Engineer: How does a helical minibinder grip a surface that mixes acidic side chains, exposed loop backbone and hydrophobic patches? That is the problem posed by this target, a metallopeptidase family protein.

The target sequence is: MVTIEEMGRMLDEIADSFPEEMFRELSGGIVLVPELKLNPMSVNSDLYILGEYHRGFNSGKYILIYYGSFMKVYGYMEESELKERLEHTLKHEFIHHLEALAGERGLEKEDAKNLFDYIMLRDWKSRK

The 84-residue starting binder is: SAEEVYREALSLPPDELFNVVDAFARQGADRKARRALEYNARRIARLAASGDPDDAREARRLQEEFASGVRILFLELEEERRRQ

This is the structural model for those sequences.
Amino acid sequence: MVTIEEMGRMLDEIADSFPEEMFRELSGGIVLVPELKLNPMSVNSDLYILGEYHRGFNSGKYILIYYGSFMKVYGYMEESELKERLEHTLKHEFIHHLEALAGERGLEKEDAKNLFDYIMLRDWKSRK
Amino acid sequence: SAEEVYREALSLPPDELFNVVDAFARQGADRKARRALEYNARRIARLAASGDPDDAREARRLQEEFASGVRILFLELEEERRRQ
């Protein structure tokens, strides 16, 4: 079973692969917490929230990852597969961050997704 | 307190925001929490030093966001310590 400390290292490695520009205005960063969180709309207590993107007018911007939820949903996976699912979740939350930044500037959601793709391709080539 | 940390982050010179990041590292904040703070502290310092008034205004806005993020991380570290 992957421990919370091991998942924290996986997140560090995944985040290291992202362009630094993705962290623009992500003032609270990526926060890994031990809790399990159920979707309040869950009928059978089987819809788990894996990650969340939080923002507020003056409350900062951050991505929250729930270790307990991840282990409940994917805890049976081998470490490499779990890391792939973790990366997918994190990318999803970063898209929300870019959507929020675009919305603050009056841009369309499609523009935010295109910007995400452009940044990922550009940084992958340059490696800074 | 969280509010004291917030006010301190707002009041520091932009080129000293790394002191806040170092303080988080000493309190046990791991790399994924510090990476965002490190990136944003560096960008704020660079914008504040550019001499361009638009950059100075952007640096001030970003420092407000930075301080809000510092408050969030302080609260998360306090909660983590309580659970240990």
């Amino acid at each position: 079973m992957v421990t919370i400390e091991e998942m924290g290292r996986m997140l560090d490695e995944i985040a290291d692969s992202f362009p630094e520009e993705m962290f623009r205005e992500l003032s609270g960063g990526i926060v890994l917490v031990p809790e399990l969180k159920l979707n309040p709309m869950s009928v059978n207590s089987d819809l788990y929230i894996l990650g969340e993107y939080h923002r507020g007018f003056n409350s900062g911007k951050y991505i929250l990852i729930y270790y307990g939820s991840f282990m409940k949903v994917y805890g049976y996976m081998e470490e490499s597969e779990l890391k792939e699912r973790l990366e997918h979740t994190l990318k999803h939350e970063f898209i929300h961050h870019l959507e929020a930044l675009a919305g603050e500037r009056g841009l369309e959601k499609e523009d935010a997704k295109n910007l995400f793709d452009y940044i990922m391709l550009r940084d992958w080539k340059s490696r800074k | 307190s969280a509010e004291e940390v917030y006010r301190e982050a707002l009041s520091l010179p932009p080129d000293e925001l790394f002191n806040v990041v170092d303080a988080f590292a000493r309190q046990g904040a791991d790399r994924k929490a510090r990476r965002a703070l490190e990136y944003n502290a560096r960008r704020i310092a660079r914008l504040a030093a550019s001499g361009d008034p638009d950059d100075a205004r952007e640096a001030r806005r970003l420092q407000e966001e930075f301080a809000s993020g510092v408050r969030i991380l302080f609260l998360e570290l306090e909660e983590e310590r309580r659970r240990q």

Analyst: Charge, hydrogen bonding and shape all have to be matched together. The complexes here are computer models, and every binding outcome is predicted from them rather than measured.

Engineer: The first step changes G to N at position 69, in binder helix 4, where glycine grazes target S27 and G28. Does that reduce the predicted hold on the target?

Analyst: Yes, greatly, and the starting design stays. No reliable bound arrangement emerges, possibly because a side chain has no room against that target loop.

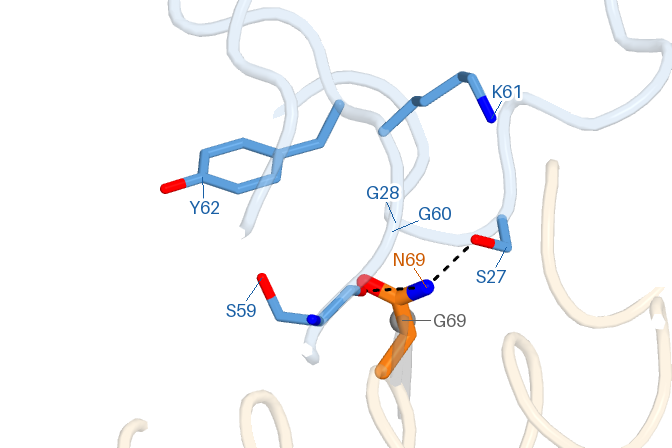
G to N at position 69 near target S27 and G28, with the old residue gray, the new one orange and target residues blue. Only one of the repeated predictions is pictured each time, with dashes for its possible hydrogen bonds; the text counts only contacts that most of the models share.

Engineer: Next is A to G at position 36, in binder helix 3, where alanine rests against target F23 and L26. Is weaker binding predicted?

Analyst: No, far better binding is predicted, and this becomes the best design so far. Glycine only brushes target F23, L26 and S27, but binder K32 gains a hydrogen bond to the backbone of target G8, and binder Y39 reaches target E21. Removing the methyl probably lets the helix settle closer.

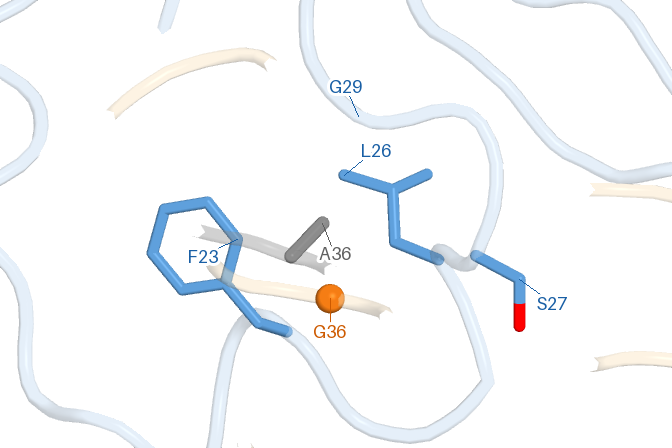
A to G at position 36, beside target F23, L26 and S27.

Engineer: Now take Y to R at position 39 with G to L at position 69. The tyrosine lies against target E20, E21 and R24, and the glycine skims target S27 and G28. True or false: the pair is predicted to favor binding.

Analyst: False; it is predicted to strongly disfavor binding and is set aside. The binder has no dependable placement. Lost ring packing or crowding at position 69 could be responsible.

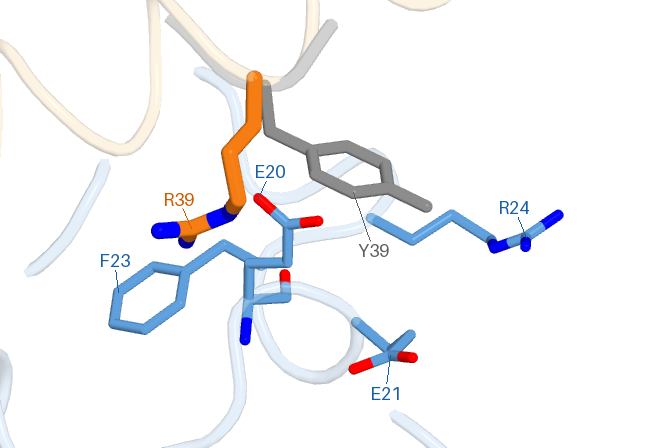
Y to R at position 39, overlaid on the earlier pose near target E20, E21 and R24.

Engineer: Binder I72, in helix 4, contacts target G28, G60 and Y62. With I to L at position 72, can the variant be expected to out-bind the best design so far?

Analyst: No, it falls short, so isoleucine stays. Leucine keeps only target Y62, although binder R35 gains a salt bridge to target D16. Isoleucine's branch near the backbone seems to fit the target's glycines better.

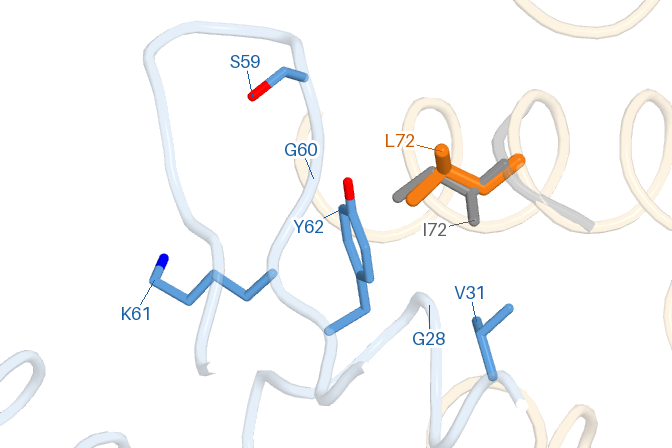
I to L at position 72, with target G28, G60 and Y62.

Engineer: Binder R31 forms a salt bridge with target D16, while binder G36 lightly meets target F23, L26 and S27. Characterise the predicted outcome of R to D at position 31 with G to A at position 36.

Analyst: Severely impaired binding is predicted, so neither is kept. No convincing complex forms. Aspartate would put like charges together, but the restored methyl is already unfavorable alone, so the charge reversal's share is unknown.

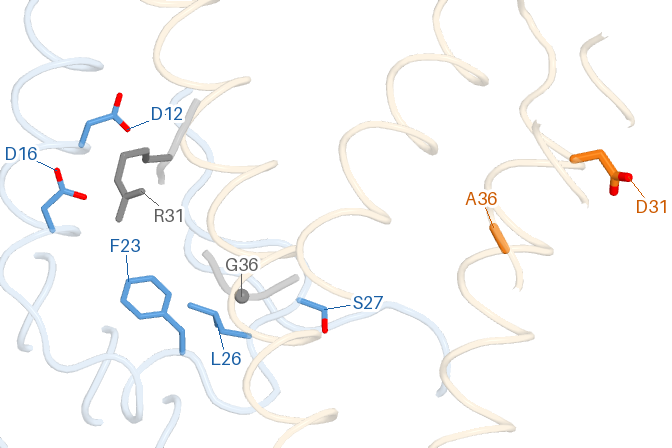
R to D at position 31 and G to A at position 36, overlaid on the earlier pose near target D16, F23 and L26.

Engineer: Binder S68, in helix 4, hydrogen-bonds to the backbone of target N58. Does S to K at position 68 loosen the modelled hold?

Analyst: No, the modelled hold is about the same, and serine stays. Lysine bonds to the backbone of target F57 and lies along N58, S59 and G60. Meanwhile, binder E65 loses its packing against target E25 and S27 and its bond to the K61 backbone, so gains and losses may cancel.

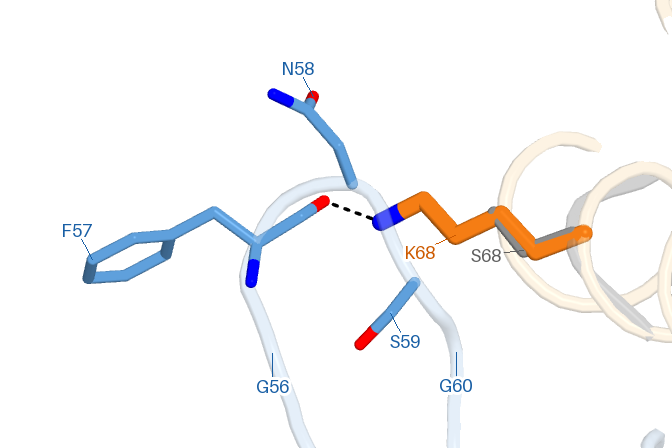
S to K at position 68, beside target F57, N58, S59 and G60.

Engineer: The next step pairs E to T at position 65 with R to T at position 71, both in helix 4. The glutamate touches target E25, S27 and G60 and forms a salt bridge with K61; the arginine bonds to the target's N58 backbone. Is the variant expected to bind less well?

Analyst: Yes, much weaker binding is predicted, and both are dropped. Binder T65 retains only target E25 and S27, and binder T71 makes no lasting contact. Threonine is probably too short at one or both positions.

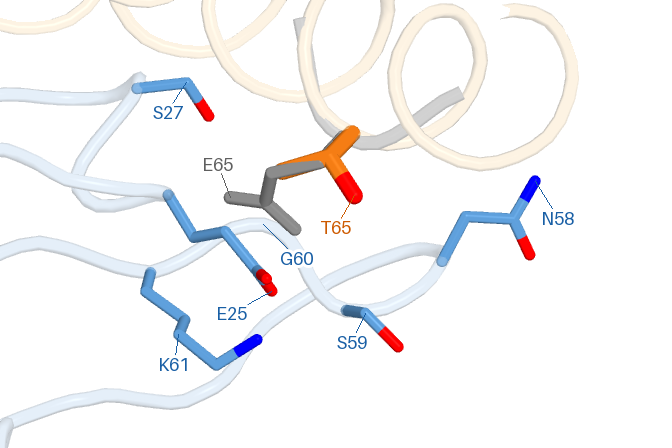
E to T at position 65, with target E25, S27, G60 and K61.

Engineer: Consider K to M at position 32 with G to Y at position 69. The lysine, in helix 3, bonds to the target's G8 backbone, lies against L11 and I30, and pairs with D12. The glycine grazes target S27 and G28. True or false: this is predicted to favor binding.

Analyst: False; it is expected to heavily disfavor binding, and neither is kept. The binder finds no trustworthy position. Methionine cannot form the salt bridge, and tyrosine may collide with the target loop, but the effects cannot be separated.

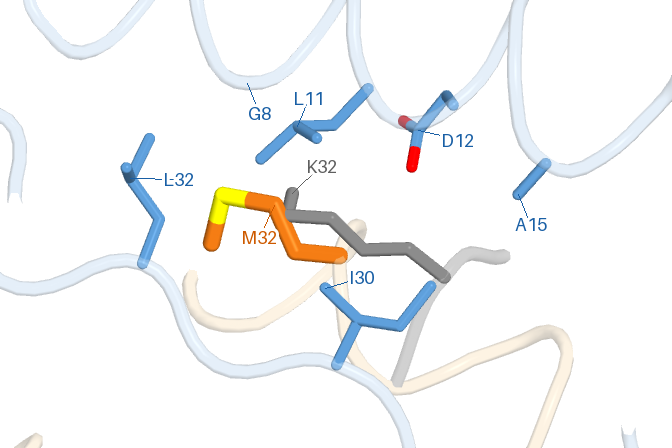
K to M at position 32, among target G8, L11, D12 and I30.

Engineer: Now come D to E at position 30 and E to D at position 65. Binder D30, in a loop, touches the like-charged target D12; binder E65 spans target E25, S27, G60 and K61. Can this variant out-bind the best design so far in the predictions?

Analyst: No, it falls short and is set aside. Binder E30 and D65 are left merely near the target's acidic D12 and E25, respectively, and binder K32 loses its bond to target G8. The charges are unchanged, so side-chain length probably matters.

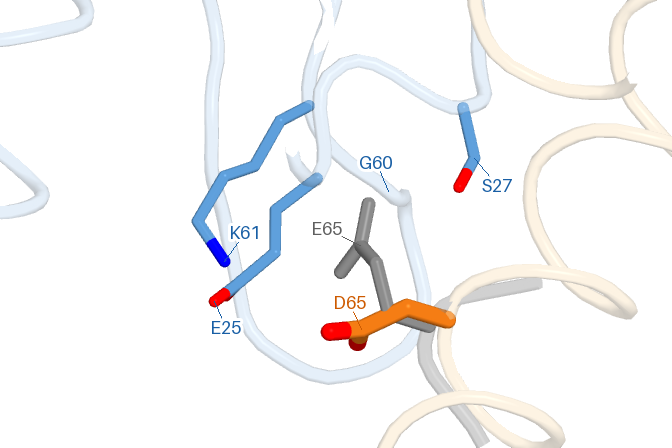
E to D at position 65, near target E25, S27 and K61.

Engineer: Binder A33, in helix 3, skims target S27 through I30, and binder S68 bonds to the target's N58 backbone. Characterise the predicted outcome of A to Q at position 33 with S to D at position 68.

Analyst: Improved binding is predicted, and both join G36 in the best design so far. Aspartate hydrogen-bonds to the backbone of target N58, S59 and G60, while glutamine only grazes target G29 and I30. Binder Y6 gains contact with target N58, and binder N40 bonds to target S27, though binder E65 loses its salt bridge. A carboxylate suits a loop's backbone NH groups, which may explain the gain, but neither substitution is tested alone.

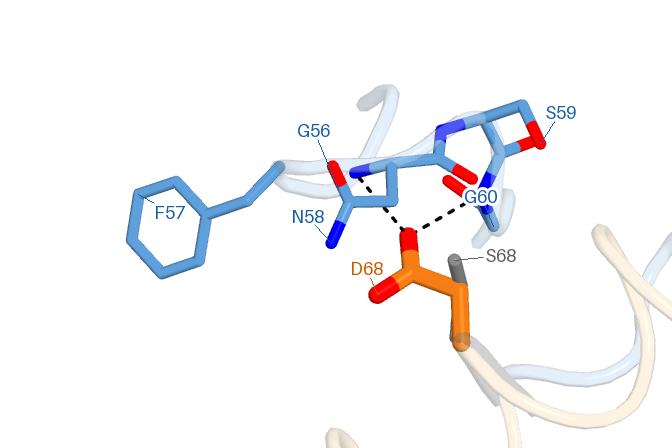
S to D at position 68, beside target N58, S59 and G60.

Engineer: Next are L to F at position 37 and R to E at position 71. The leucine, in helix 3, rests on target S27, and the arginine now just brushes target G56, F57 and N58. Is the predicted hold reduced?

Analyst: Yes, sharply, so both are dropped. With no credible complex, contacts cannot explain the loss, although the ring may be too bulky beside target S27.

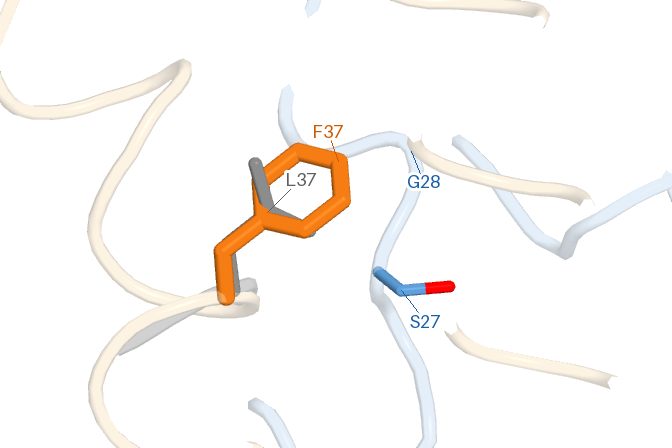
L to F at position 37, near target S27 and G28.

Engineer: Take G to A at position 36 with E to Q at position 65. The glycine sits lightly by target F23, L26 and S27; the glutamate bonds to target S27 and the K61 backbone. Is poorer binding expected?

Analyst: Yes, far poorer binding is expected, and neither carries forward. Alanine presses against target F23 and L26 again, while glutamine keeps only a backbone hydrogen bond with target S27. Binder K32 loses target G8, consistent with the methyl holding helix 3 away, though glutamine may contribute to the decline.

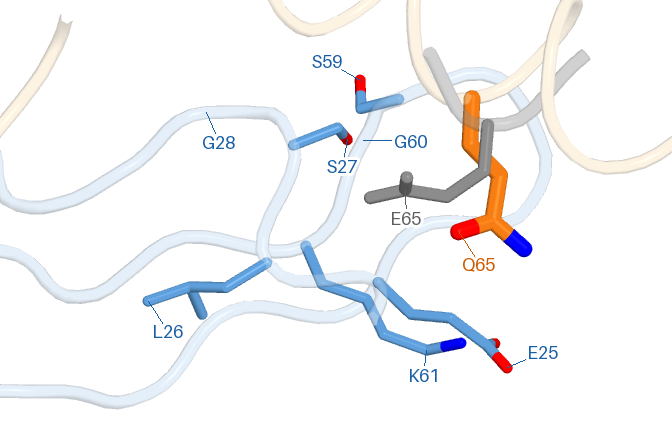
E to Q at position 65, with target E25, S27 and K61.

Engineer: Binder Y39 lies across target E20, E21, F23 and R24. True or false: Y to S at position 39 is expected to favor binding.

Analyst: False; it is predicted to greatly disfavor binding, and tyrosine stays. No reliable binding mode remains. Serine offers a hydroxyl without the ring, suggesting that tyrosine's reach and broad surface are what count.

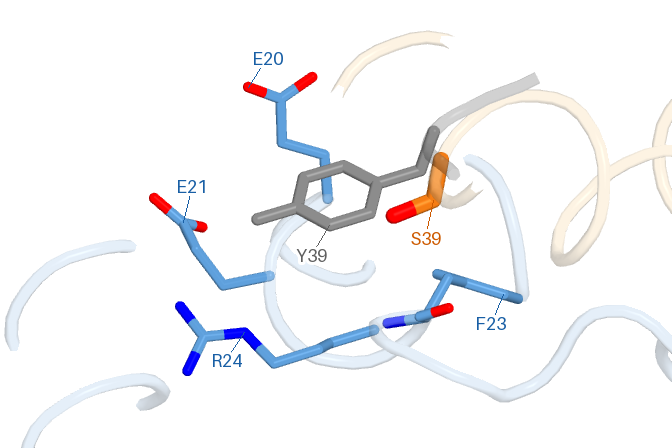
Y to S at position 39, overlaid on the earlier pose near target E20, E21, F23 and R24.

Engineer: Binder Y6, in helix 1, touches target N58, and binder R83, at the end of helix 4, touches target P34. Can Y to T at position 6 with R to W at position 83 be expected to out-bind the best design so far?

Analyst: No, the pair falls short and is dropped. Tryptophan meets target I4 and P34, but threonine has no stable contact. Binder D68 also loses its bond to target N58, and binder I72 loses target G60. Loosening around that loop may outweigh the added packing.

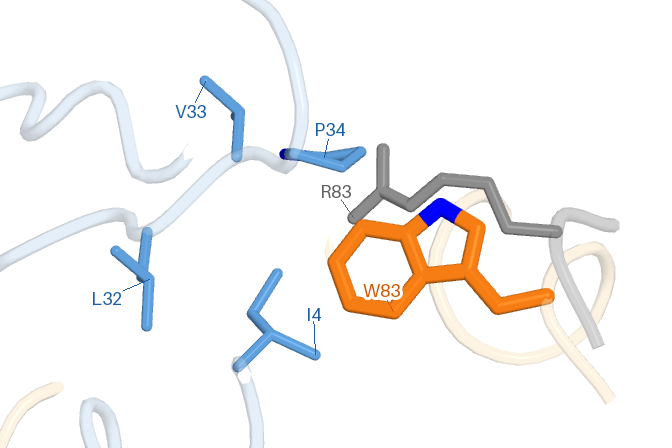
R to W at position 83, near target I4 and P34.

Engineer: In helix 4, binder V70 has no persistent target contact, and binder E76 leans on target V31. Characterise the predicted outcome of V to A at position 70 with E to F at position 76.

Analyst: Predicted binding improves, and both enter the best design so far. Phenylalanine nestles among target V31, V33, Y62 and L64, while alanine just reaches target S27. Those hydrophobic strand residues plausibly prefer a ring to a carboxylate, though the smaller residue at position 70 may also help.

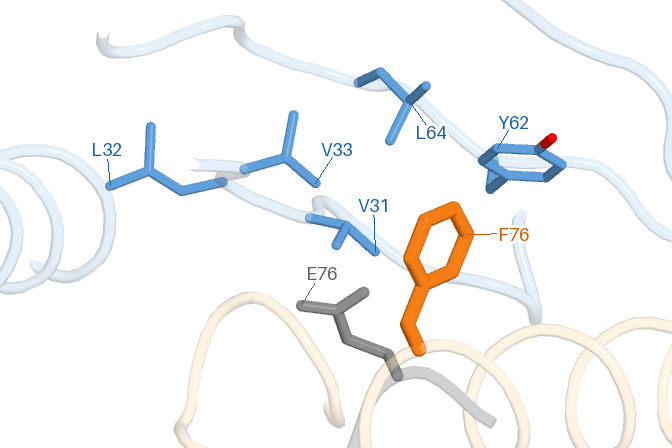
E to F at position 76, among target V31, V33, Y62 and L64.

Engineer: Binder D68 now bonds to the target backbone from F57 through G60. Does D to P at position 68 weaken the computed hold?

Analyst: Yes, drastically, so aspartate stays. The binder cannot be placed with confidence. Proline lacks the carboxylate and may also distort helix 4.

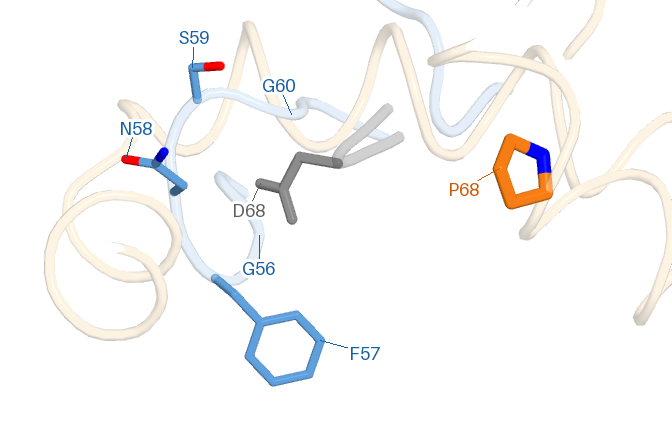
D to P at position 68, overlaid on the earlier pose beside target F57 through G60.

Engineer: Consider K to R at position 32 with E to Q at position 65. The lysine engages target G8, L11, D12 and I30; the glutamate engages target E25, S27 and S59 through K61. Is this variant expected to bind less well than the best design so far?

Analyst: Yes, weaker binding is predicted, and neither is kept. Arginine retains lysine's partners. Glutamine bonds to target E25 and K61 but gives up glutamate's bonds to the target's S27 and K61 backbone, and binder N40 loses target S27. That points toward position 65, without clearing arginine.

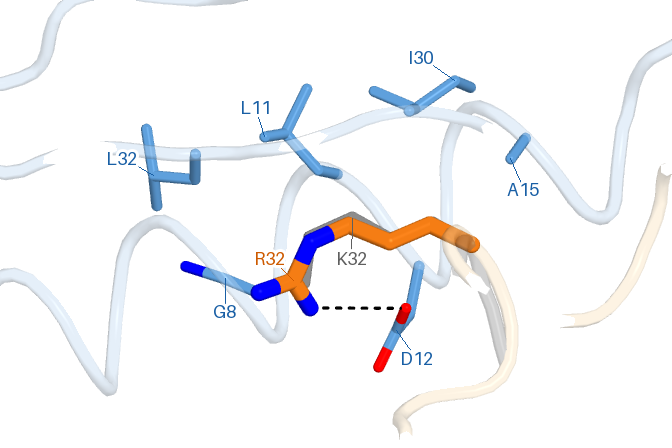
K to R at position 32, among target G8, L11, D12 and I30.

Engineer: Which design ranks best overall?

Analyst: The binder carrying Q33, G36, D68, A70 and F76, which is predicted to bind far better than the start, with a confidently modelled interface.

Its sequence is: SAEEVYREALSLPPDELFNVVDAFARQGADRKQRRGLEYNARRIARLAASGDPDDAREARRLQEEFADGARILFLFLEEERRRQ

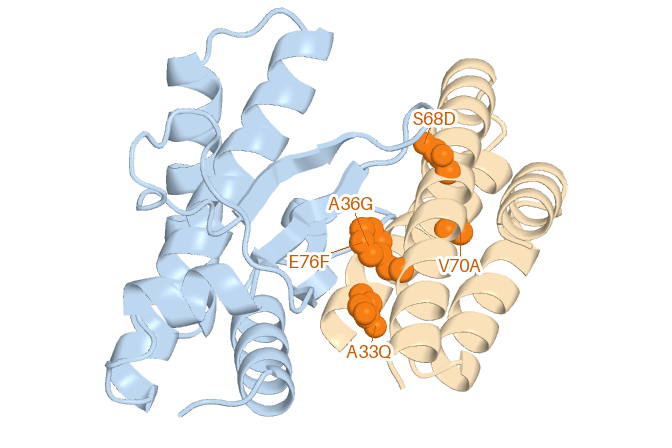
The whole final complex, with the target pale blue, the binder pale orange and side chains that differ from the start as orange spheres.

Engineer: What does this target want from a binder?

Analyst: On binder helix 3, the predictions favor glycine at 36 for a close approach and a broad aromatic side chain at 39. Basic residues at 31, 32 and 35 complement target D12 and D16, though none is tested alone. On helix 4, the predictions favor isoleucine over leucine at 72 and, from paired substitutions, glutamate at 65 and aspartate at 68 to bond with the target backbone, plus phenylalanine at 76 to cover the hydrophobic strands.

They disfavor even a methyl at binder position 36, serine at 39 and proline at 68. Every variant that replaces glycine at 69, or shortens or neutralises the glutamate at 65, also ranks lower, so those substitutions appear best avoided.